# Fitting a nanobody to a helix and its neighboring loops

The surface covered by the binder was a helical stretch and nearby loops of the bacterial UPF0235 protein GXO29_01150, where charged side chains lay among polar and hydrophobic ones. The binder was a nanobody of 123 residues, which approached it with the loops CDR1, CDR2 and CDR3. All structures and binding effects described here were computed, and none was measured.

Target sequence: MRLLKVKVKPNSKRSKVVEEGDTLVVWVKAPAREGRANDELLDVLADYLNVPKSSLRIVRGMRSRSKIVSVG

Starting nanobody: QVQLQESGGGLVQAGGSLRLSCTTSGLTSSTRSISWFRQAPGEEREFVGAIGWYTDNTDYADSVKGRFTISRDNAKNTFYLQMNSLKTEDTAVYYCAAASQPRARSVSEIDYWGQGTQVTVSS

Folding the sequences together gives this model.
């Protein structure tokens, strides 16, 4: 199991991931509405990390733009 | 209806180059990657490479790394396989394929297949 520090930027025109130090900054197109940004976050991270979406879980910060995501 | 249509196949001399196209229509909202596979006569389909839906990160079989490149043109709903430094061993029917997993590498992960395009590399 691996833990990732993530900062989410909703309402973007494009999906994007940038590494800033030990944090992944992830732009998603979905609005910051219950569950939508979080679901797309996992899609974008799965793509970036080349892992199944089902291996990713938001373990901290479910309602925050600053999150911890587990891989594995 | 999901449709994947390959084009650009043909006969090319060893050392040459060829670009395949995969024009897509009707892909579902669950699509997460486009892959290229190939099948030589008497062999099983083998993975060539894949491109992820969101970040355009690519993955390639070891046998083609450095020679083949996948790209996309979103305006044309088209994915490309640029094949350089072709070898006789690259002779096969090439398929594009859509999957709900990022950069799907196995036949069992593929949801939809194209019809295939023949590439023949002569010495």

Residues are numbered sequentially along each chain, not by an antibody scheme. Every edit was made in the nanobody, and each candidate was built from and compared with the best design so far.

## 1. Asn57→Asp

Asn57, in CDR2, only grazed the target's Tyr48. Replacing it with aspartate was predicted to weaken binding. The new carboxylate lay near the target's Asp47, so repulsion between like charges was the likely cause.

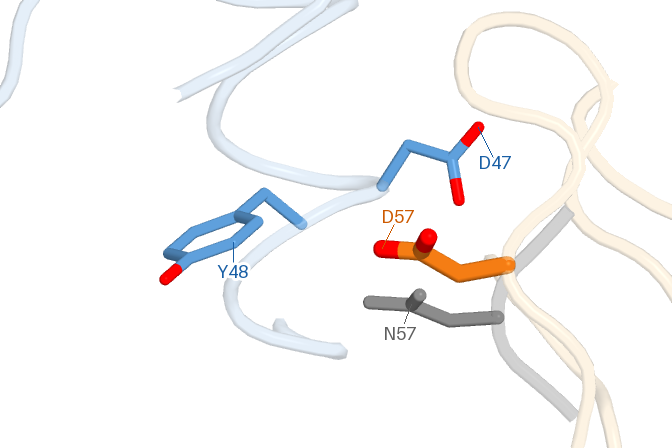
Asn57→Asp beside target Asp47 and Tyr48, with the old side chain gray, the new one orange and target residues blue. Only one of the repeated predictions is pictured each time, with dashes for its possible hydrogen bonds; the description keeps to bonds found in a majority of the models.

## 2. Pro102→Val

Pro102, in CDR3, rested against the target's Ala46. The valine candidate was disfavored by the calculation. Valine kept that contact and also reached Asp47, so lost packing was no explanation. Proline's ring restricts the backbone and may have held the loop in a useful shape.

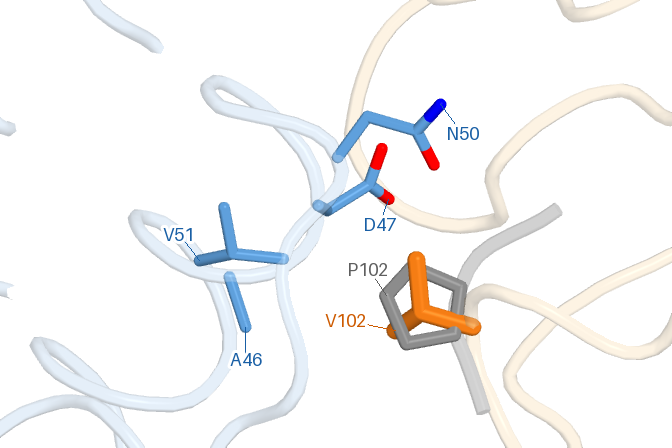
Pro102→Val with target Ala46, Asp47, Asn50 and Val51.

## 3. Trp53→Tyr and Tyr54→Phe

Both CDR2 residues made backbone hydrogen bonds to the target's Asp47, and Tyr54 also lay against Ser15, Asp43, Val44 and Asp47. Predicted binding was weaker with the pair of edits. Both bonds survived, and Phe54 kept most of the packing while forming a backbone hydrogen bond to Ser15. The contacts did not explain the decline.

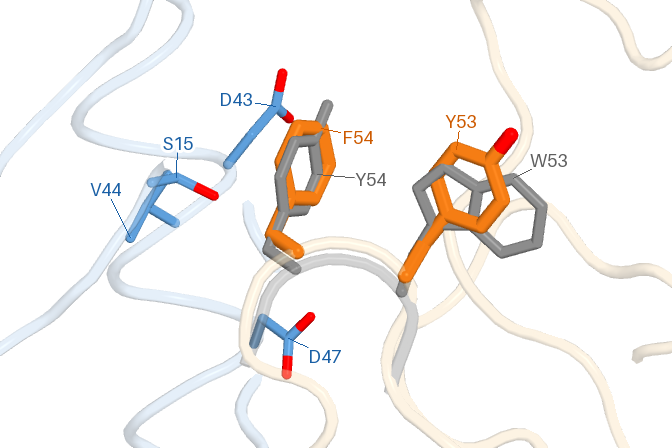
Tyr54→Phe and Trp53→Tyr with target Ser15, Asp43, Val44 and Asp47.

## 4. Arg32→Thr, Asn57→Tyr and Pro102→Asn

Arg32, in CDR1, formed a salt bridge with the target's Asp43, though it also sat near the like-charged Lys53. Asn57 brushed Tyr48, and Pro102 met Ala46. This candidate was expected to be a much weaker binder, and no reliable binding arrangement emerged. Threonine could not replace the salt bridge, but the other edits may have mattered as much.

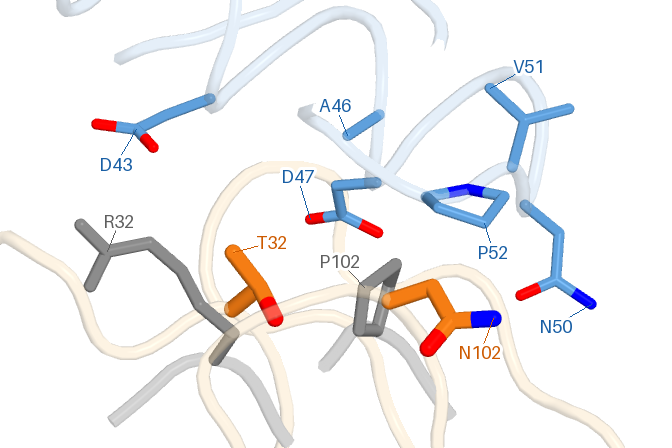
Pro102→Asn and Arg32→Thr with target Asp43, Ala46, Asp47 and Asn50 to Pro52.

## 5. Arg32→Phe, Tyr54→Glu and Thr55→Gln

Arg32 paired with the target's Asp43, and Tyr54 covered the patch around Val44. Thr55, in CDR2, hydrogen-bonded to Asp47 through both backbone and side chain and nestled against Asp47 and Tyr48. The calculation strongly disfavored the combination and could not place it confidently. Removing a positive charge and adding a negative one probably suited the two target aspartates poorly.

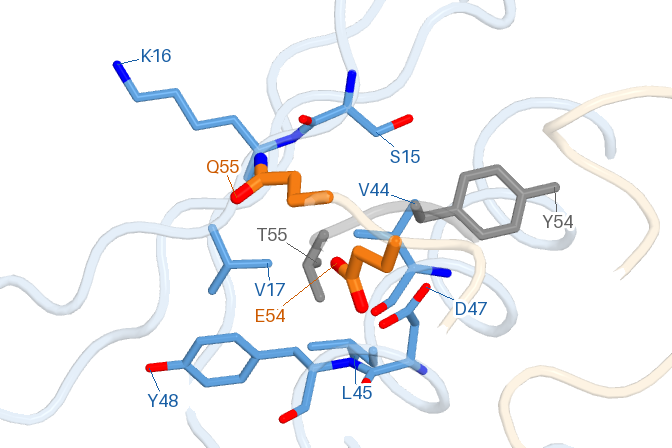
Tyr54→Glu and Thr55→Gln, overlaid on the earlier pose, near target Ser15, Val44, Asp47 and Tyr48.

## 6. Pro102→Gly and Arg103→His

Next to Pro102 and its contact with target Ala46, Arg103 formed a salt bridge with Asp47, hydrogen-bonded to that residue's backbone and leaned on Asn50. The edits were predicted to weaken binding greatly, leaving the pose uncertain. Histidine is shorter than arginine and mostly neutral, while glycine loosens a loop; either could have been responsible.

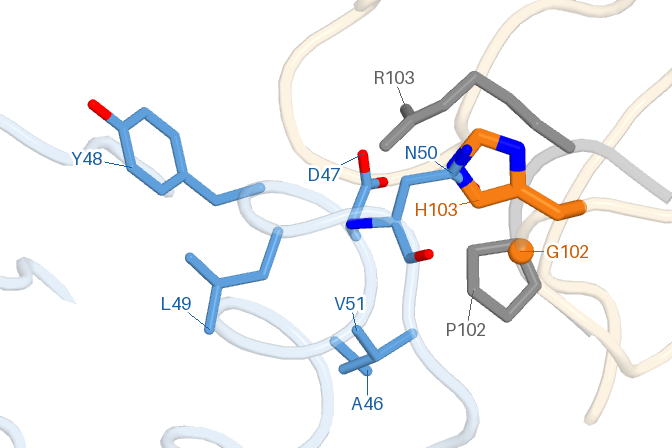
Arg103→His and Pro102→Gly, overlaid on the earlier pose, with target Ala46 through Val51.

## 7. Thr55→Glu and Pro102→Met

Thr55 sat against the target's Asp47 and Tyr48, and Pro102 against Ala46. Predicted binding was far weaker, with no dependable model of the complex. Glutamate would have brought a negative charge to where threonine bonded with Asp47, although the loss of proline may also have contributed.

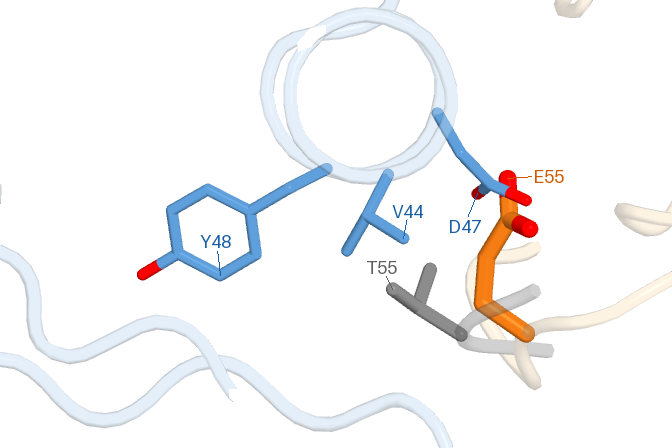
Thr55→Glu, overlaid on the earlier pose, with target Val44, Asp47 and Tyr48.

## 8. Tyr54→Trp and Asn57→Asp

Tyr54 lay across the target's Ser15, Asp43, Val44 and Asp47, while Asn57 skimmed Tyr48. The calculation heavily disfavored this candidate and found no convincing placement. Asp57 alone had cost less in the first candidate, suggesting that the bulkier tryptophan added a penalty of its own.

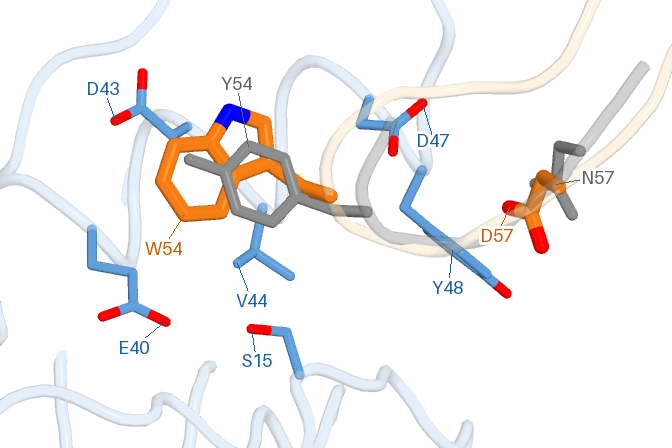
Tyr54→Trp and Asn57→Asp with target Ser15, Glu40, Asp43, Val44, Asp47 and Tyr48.

## 9. Tyr54→Phe, Ala99→Ser and Gln101→Arg

Tyr54 occupied the patch around the target's Val44. In CDR3, Ala99 had no steady target contact and Gln101 just reached Pro52. The candidate was expected to be a stronger binder and became the best design so far.

Phe54 no longer packed against Ser15 but kept the other contacts, so the tyrosine hydroxyl appeared dispensable. Ser99 stayed clear of the target, Arg101 only grazed Pro52, and the nanobody's Asp59 gained a hydrogen bond to target Asn50. No edit could be credited alone, especially as Phe54 had also appeared in the disfavored third candidate.

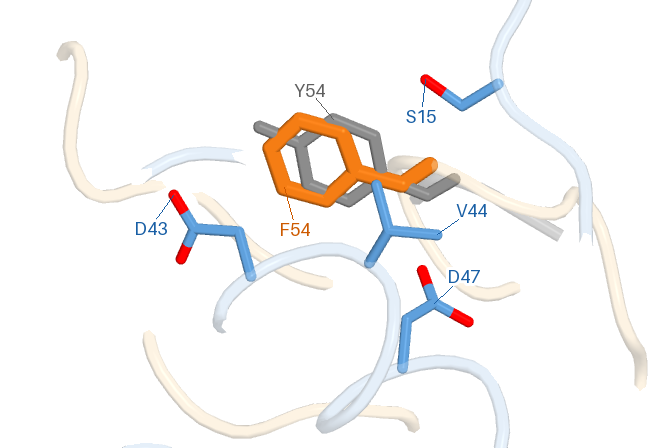
Tyr54→Phe with target Ser15, Asp43, Val44 and Asp47.

## 10. Trp53→Asn and Pro102→Met

Trp53 made its backbone hydrogen bond to the target's Asp47, and Pro102 now touched both Ala46 and Asn50. Predicted binding became much weaker, and the pose was unresolved. Asparagine could in principle make the same backbone bond, so altered loop shape at either site was a plausible cause.

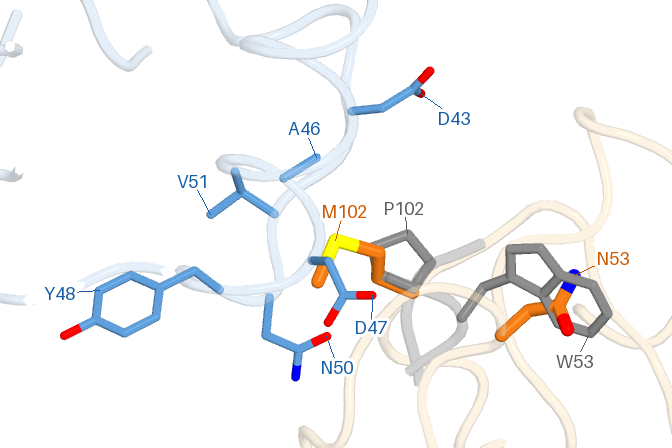
Pro102→Met and Trp53→Asn, overlaid on the earlier pose, near target Asp43, Ala46, Asp47 and Asn50.

## 11. Phe54→Trp, Asp59→Gly and Arg103→Tyr

Phe54 covered the target's Asp43, Val44 and Asp47. Asp59, in CDR2, bonded to Asn50, and Arg103 paired with Asp47. Together the edits were predicted to weaken binding severely, and no trustworthy complex resulted. They removed two polar partners and enlarged the ring, any of which might have upset the fit.

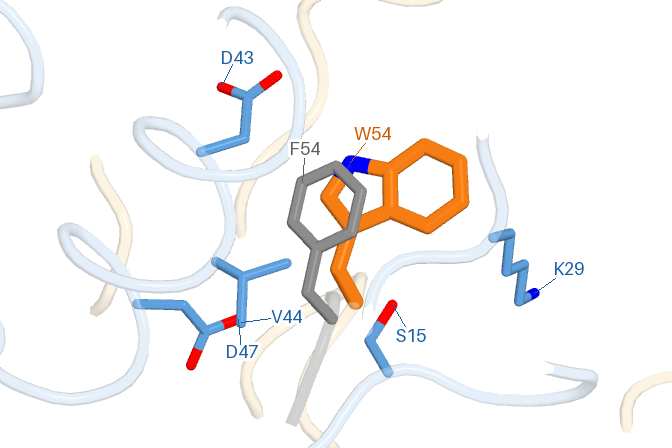
Phe54→Trp, overlaid on the earlier pose, with target Ser15, Lys29, Asp43, Val44 and Asp47.

## 12. Phe54→Leu and Arg103→Pro

Phe54 and Arg103 both engaged the target's Asp47, one by packing and a backbone bond, the other chiefly by charge and hydrogen bonding. A far weaker binder was expected, with no settled orientation. Leucine lacks the flat aromatic face, and proline could neither form the salt bridge nor donate a hydrogen bond, so both may have hurt.

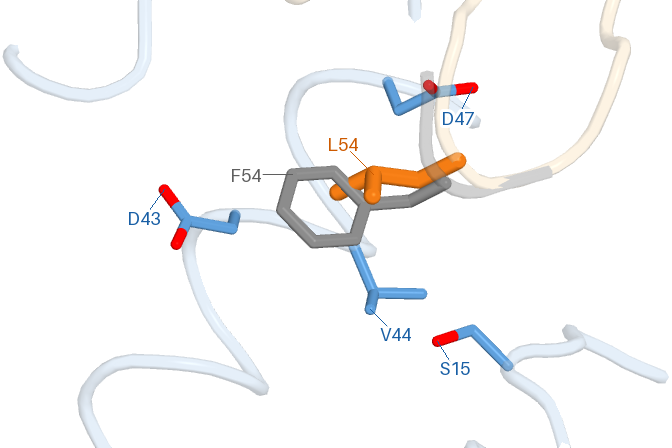
Phe54→Leu with target Ser15, Asp43, Val44 and Asp47.

## 13. Ala104→Ser

Ala104, in CDR3, had no lasting contact with the target. Serine was predicted to strengthen binding, and this candidate became the best design so far. Ser104 made no steady contact either. Its hydroxyl may have supported the loop beside Arg103, but the contacts offered no explanation.

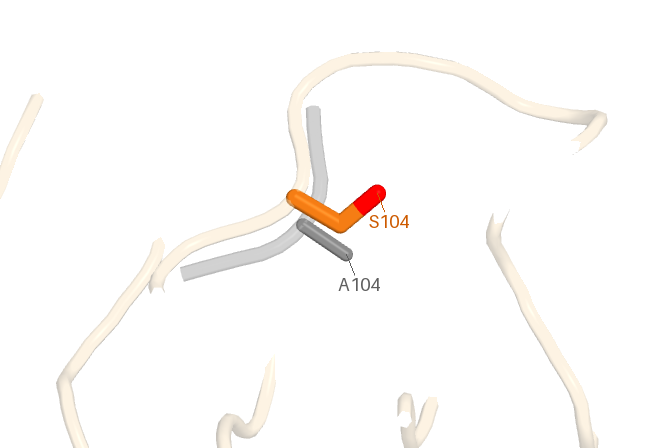
Ala104→Ser, with no target residue close enough to be drawn.

## 14. Phe54→Leu and Arg103→Trp

Phe54 still lay on the target's helix, and Arg103 still met Asp47 and Asn50. The candidate was strongly disfavored by the calculation, which gave no reliable pose. Tryptophan offered bulk without positive charge, a likely mismatch for Asp47, but leucine's share of the loss again could not be separated.

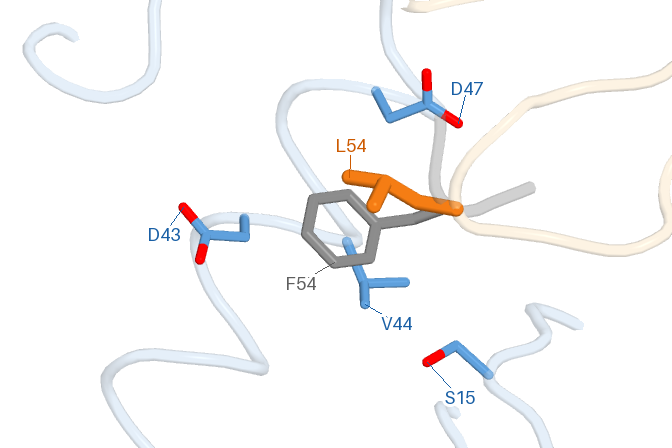
Phe54→Leu beside target Ser15, Asp43, Val44 and Asp47.

## 15. Thr55→Leu and Pro102→Phe

Thr55 bonded twice to the target's Asp47, and Pro102 rested on Ala46. With these larger hydrophobic residues, predicted binding was much weaker and the placement doubtful. Leucine had no hydroxyl to offer Asp47, and phenylalanine lacked proline's backbone restraint; both were possible causes.

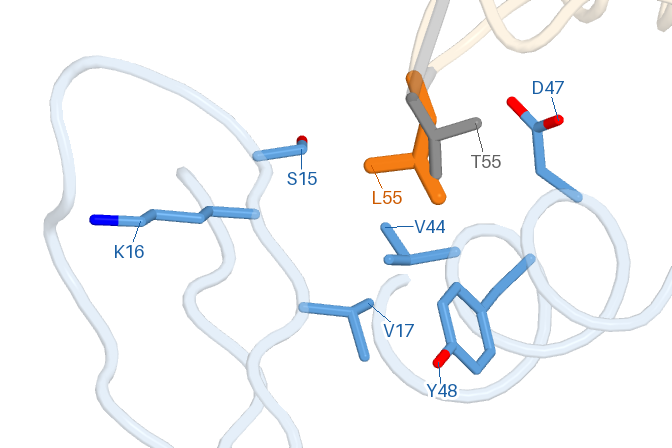
Thr55→Leu with target Ser15 to Val17, Val44, Asp47 and Tyr48.

## 16. Asp56→Glu and Ile110→Tyr

Neither Asp56, in CDR2, nor Ile110, in CDR3, touched the target consistently. The calculation favored the pair, which was carried into a new best design so far. The longer Glu56 just reached the target's Arg14 and Asp47, while Tyr110 made no steady contact. The nanobody's Arg103 gained a backbone hydrogen bond to target Asn50, hinting at a better seated CDR3, though neither edit was tried alone.

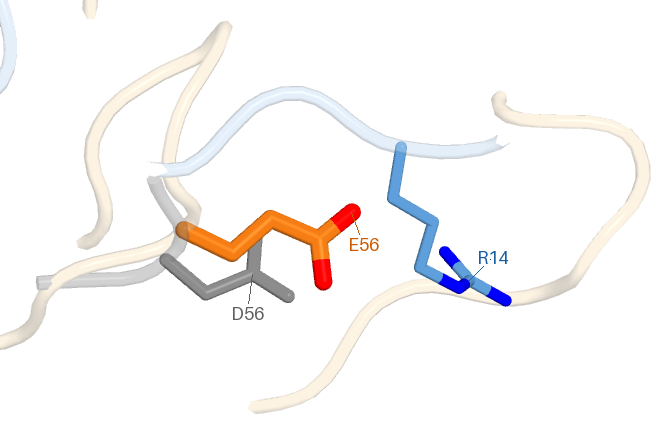
Asp56→Glu with target Arg14.

## 17. Arg32→His, Gly52→Lys and Pro102→Tyr

Arg32 paired with the target's Asp43, Gly52 in CDR2 brushed Asp47, and Pro102 now lay against Asn50, Val51 and Pro52. This candidate was expected to be a much weaker binder.

It was modelled on a different part of the target. Lys52 formed a salt bridge with Glu19, Tyr102 packed against Glu19 and Asp22 to Leu24 and made a backbone hydrogen bond with Gly21, and His32 grazed Leu3, Leu4 and Asp22. These contacts apparently did not make up for leaving the original site.

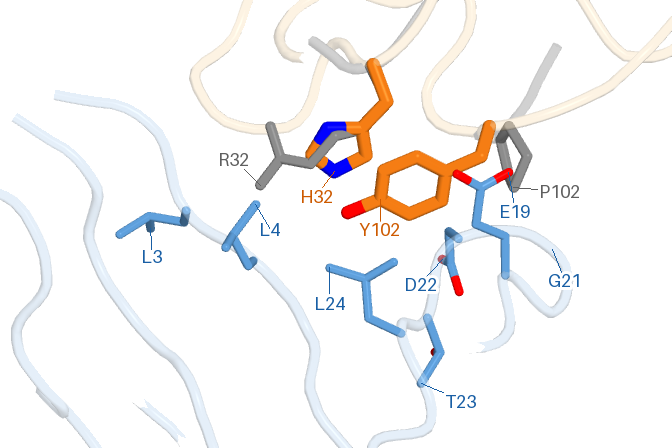
Pro102→Tyr and Arg32→His, with the earlier binder overlaid on the candidate's pose, near target Leu3, Leu4, Glu19 and Gly21 to Leu24.

## 18. Thr55→Pro

Thr55 retained its two hydrogen bonds to the target's Asp47 and its packing against Asp47 and Tyr48. Proline alone was predicted to weaken binding greatly, and no credible pose remained. It has neither a backbone NH nor a hydroxyl, so it probably lost both bonds and may also have distorted CDR2.

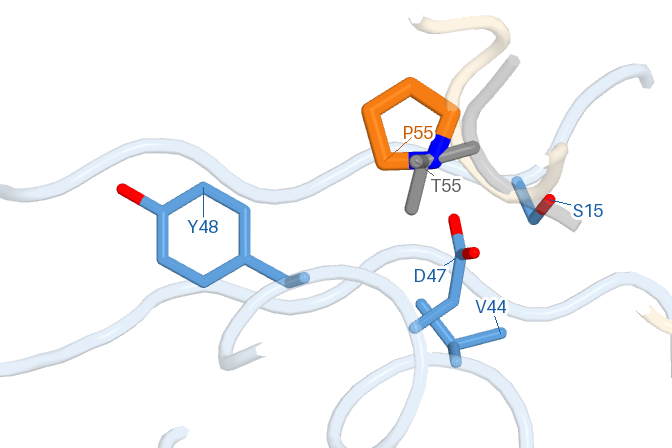
Thr55→Pro with target Ser15, Val44, Asp47 and Tyr48.

## The resulting design and what the target wanted

The best design overall was candidate 16, carrying Tyr54→Phe, Asp56→Glu, Ala99→Ser, Gln101→Arg, Ala104→Ser and Ile110→Tyr. Its predicted binding was far stronger than that of the starting nanobody, and its interface was modelled with confidence.

Final nanobody: QVQLQESGGGLVQAGGSLRLSCTTSGLTSSTRSISWFRQAPGEEREFVGAIGWFTENTDYADSVKGRFTISRDNAKNTFYLQMNSLKTEDTAVYYCAASSRPRSRSVSEYDYWGQGTQVTVSS

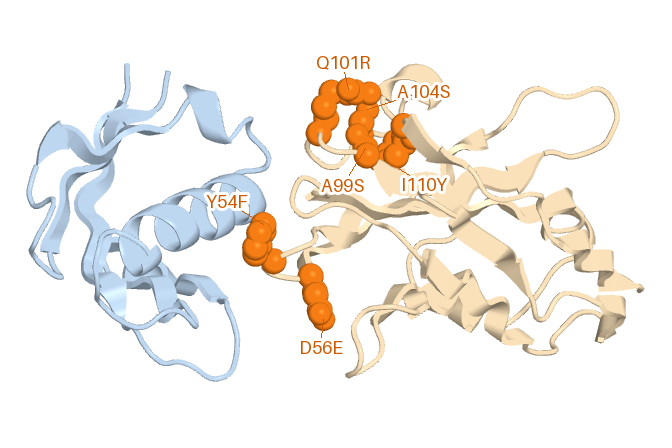
The final complex, with the target pale blue, the nanobody pale orange and side chains that differ from the start as orange spheres.

The predictions favored a binder organized around the target's Asp47, which was held by the nanobody's backbone at Trp53, Phe54 and Thr55, by the Thr55 hydroxyl and by Arg103. They favored a small hydrogen-bonding side chain at 55, a single aromatic ring at 54 over target Val44, and proline at 102 against target Asn50 to Pro52. Arginines at 32 and 103 suited target Asp43 and Asp47, with Arg103 also bonding to Asn50. Of these positions, only 55 and 102 were edited alone, so the other preferences were less certain.

The calculation disfavored aspartate at 57 near target Asp47, and every candidate that replaced Arg32, Trp53, Thr55, Pro102 or Arg103. It tolerated two like-charge pairings in the final design, the nanobody's Arg32 near target Lys53 and its framework Lys76 near target Lys29. The favored candidates preserved the central contacts and mostly changed residues at or beyond the rim of the interface.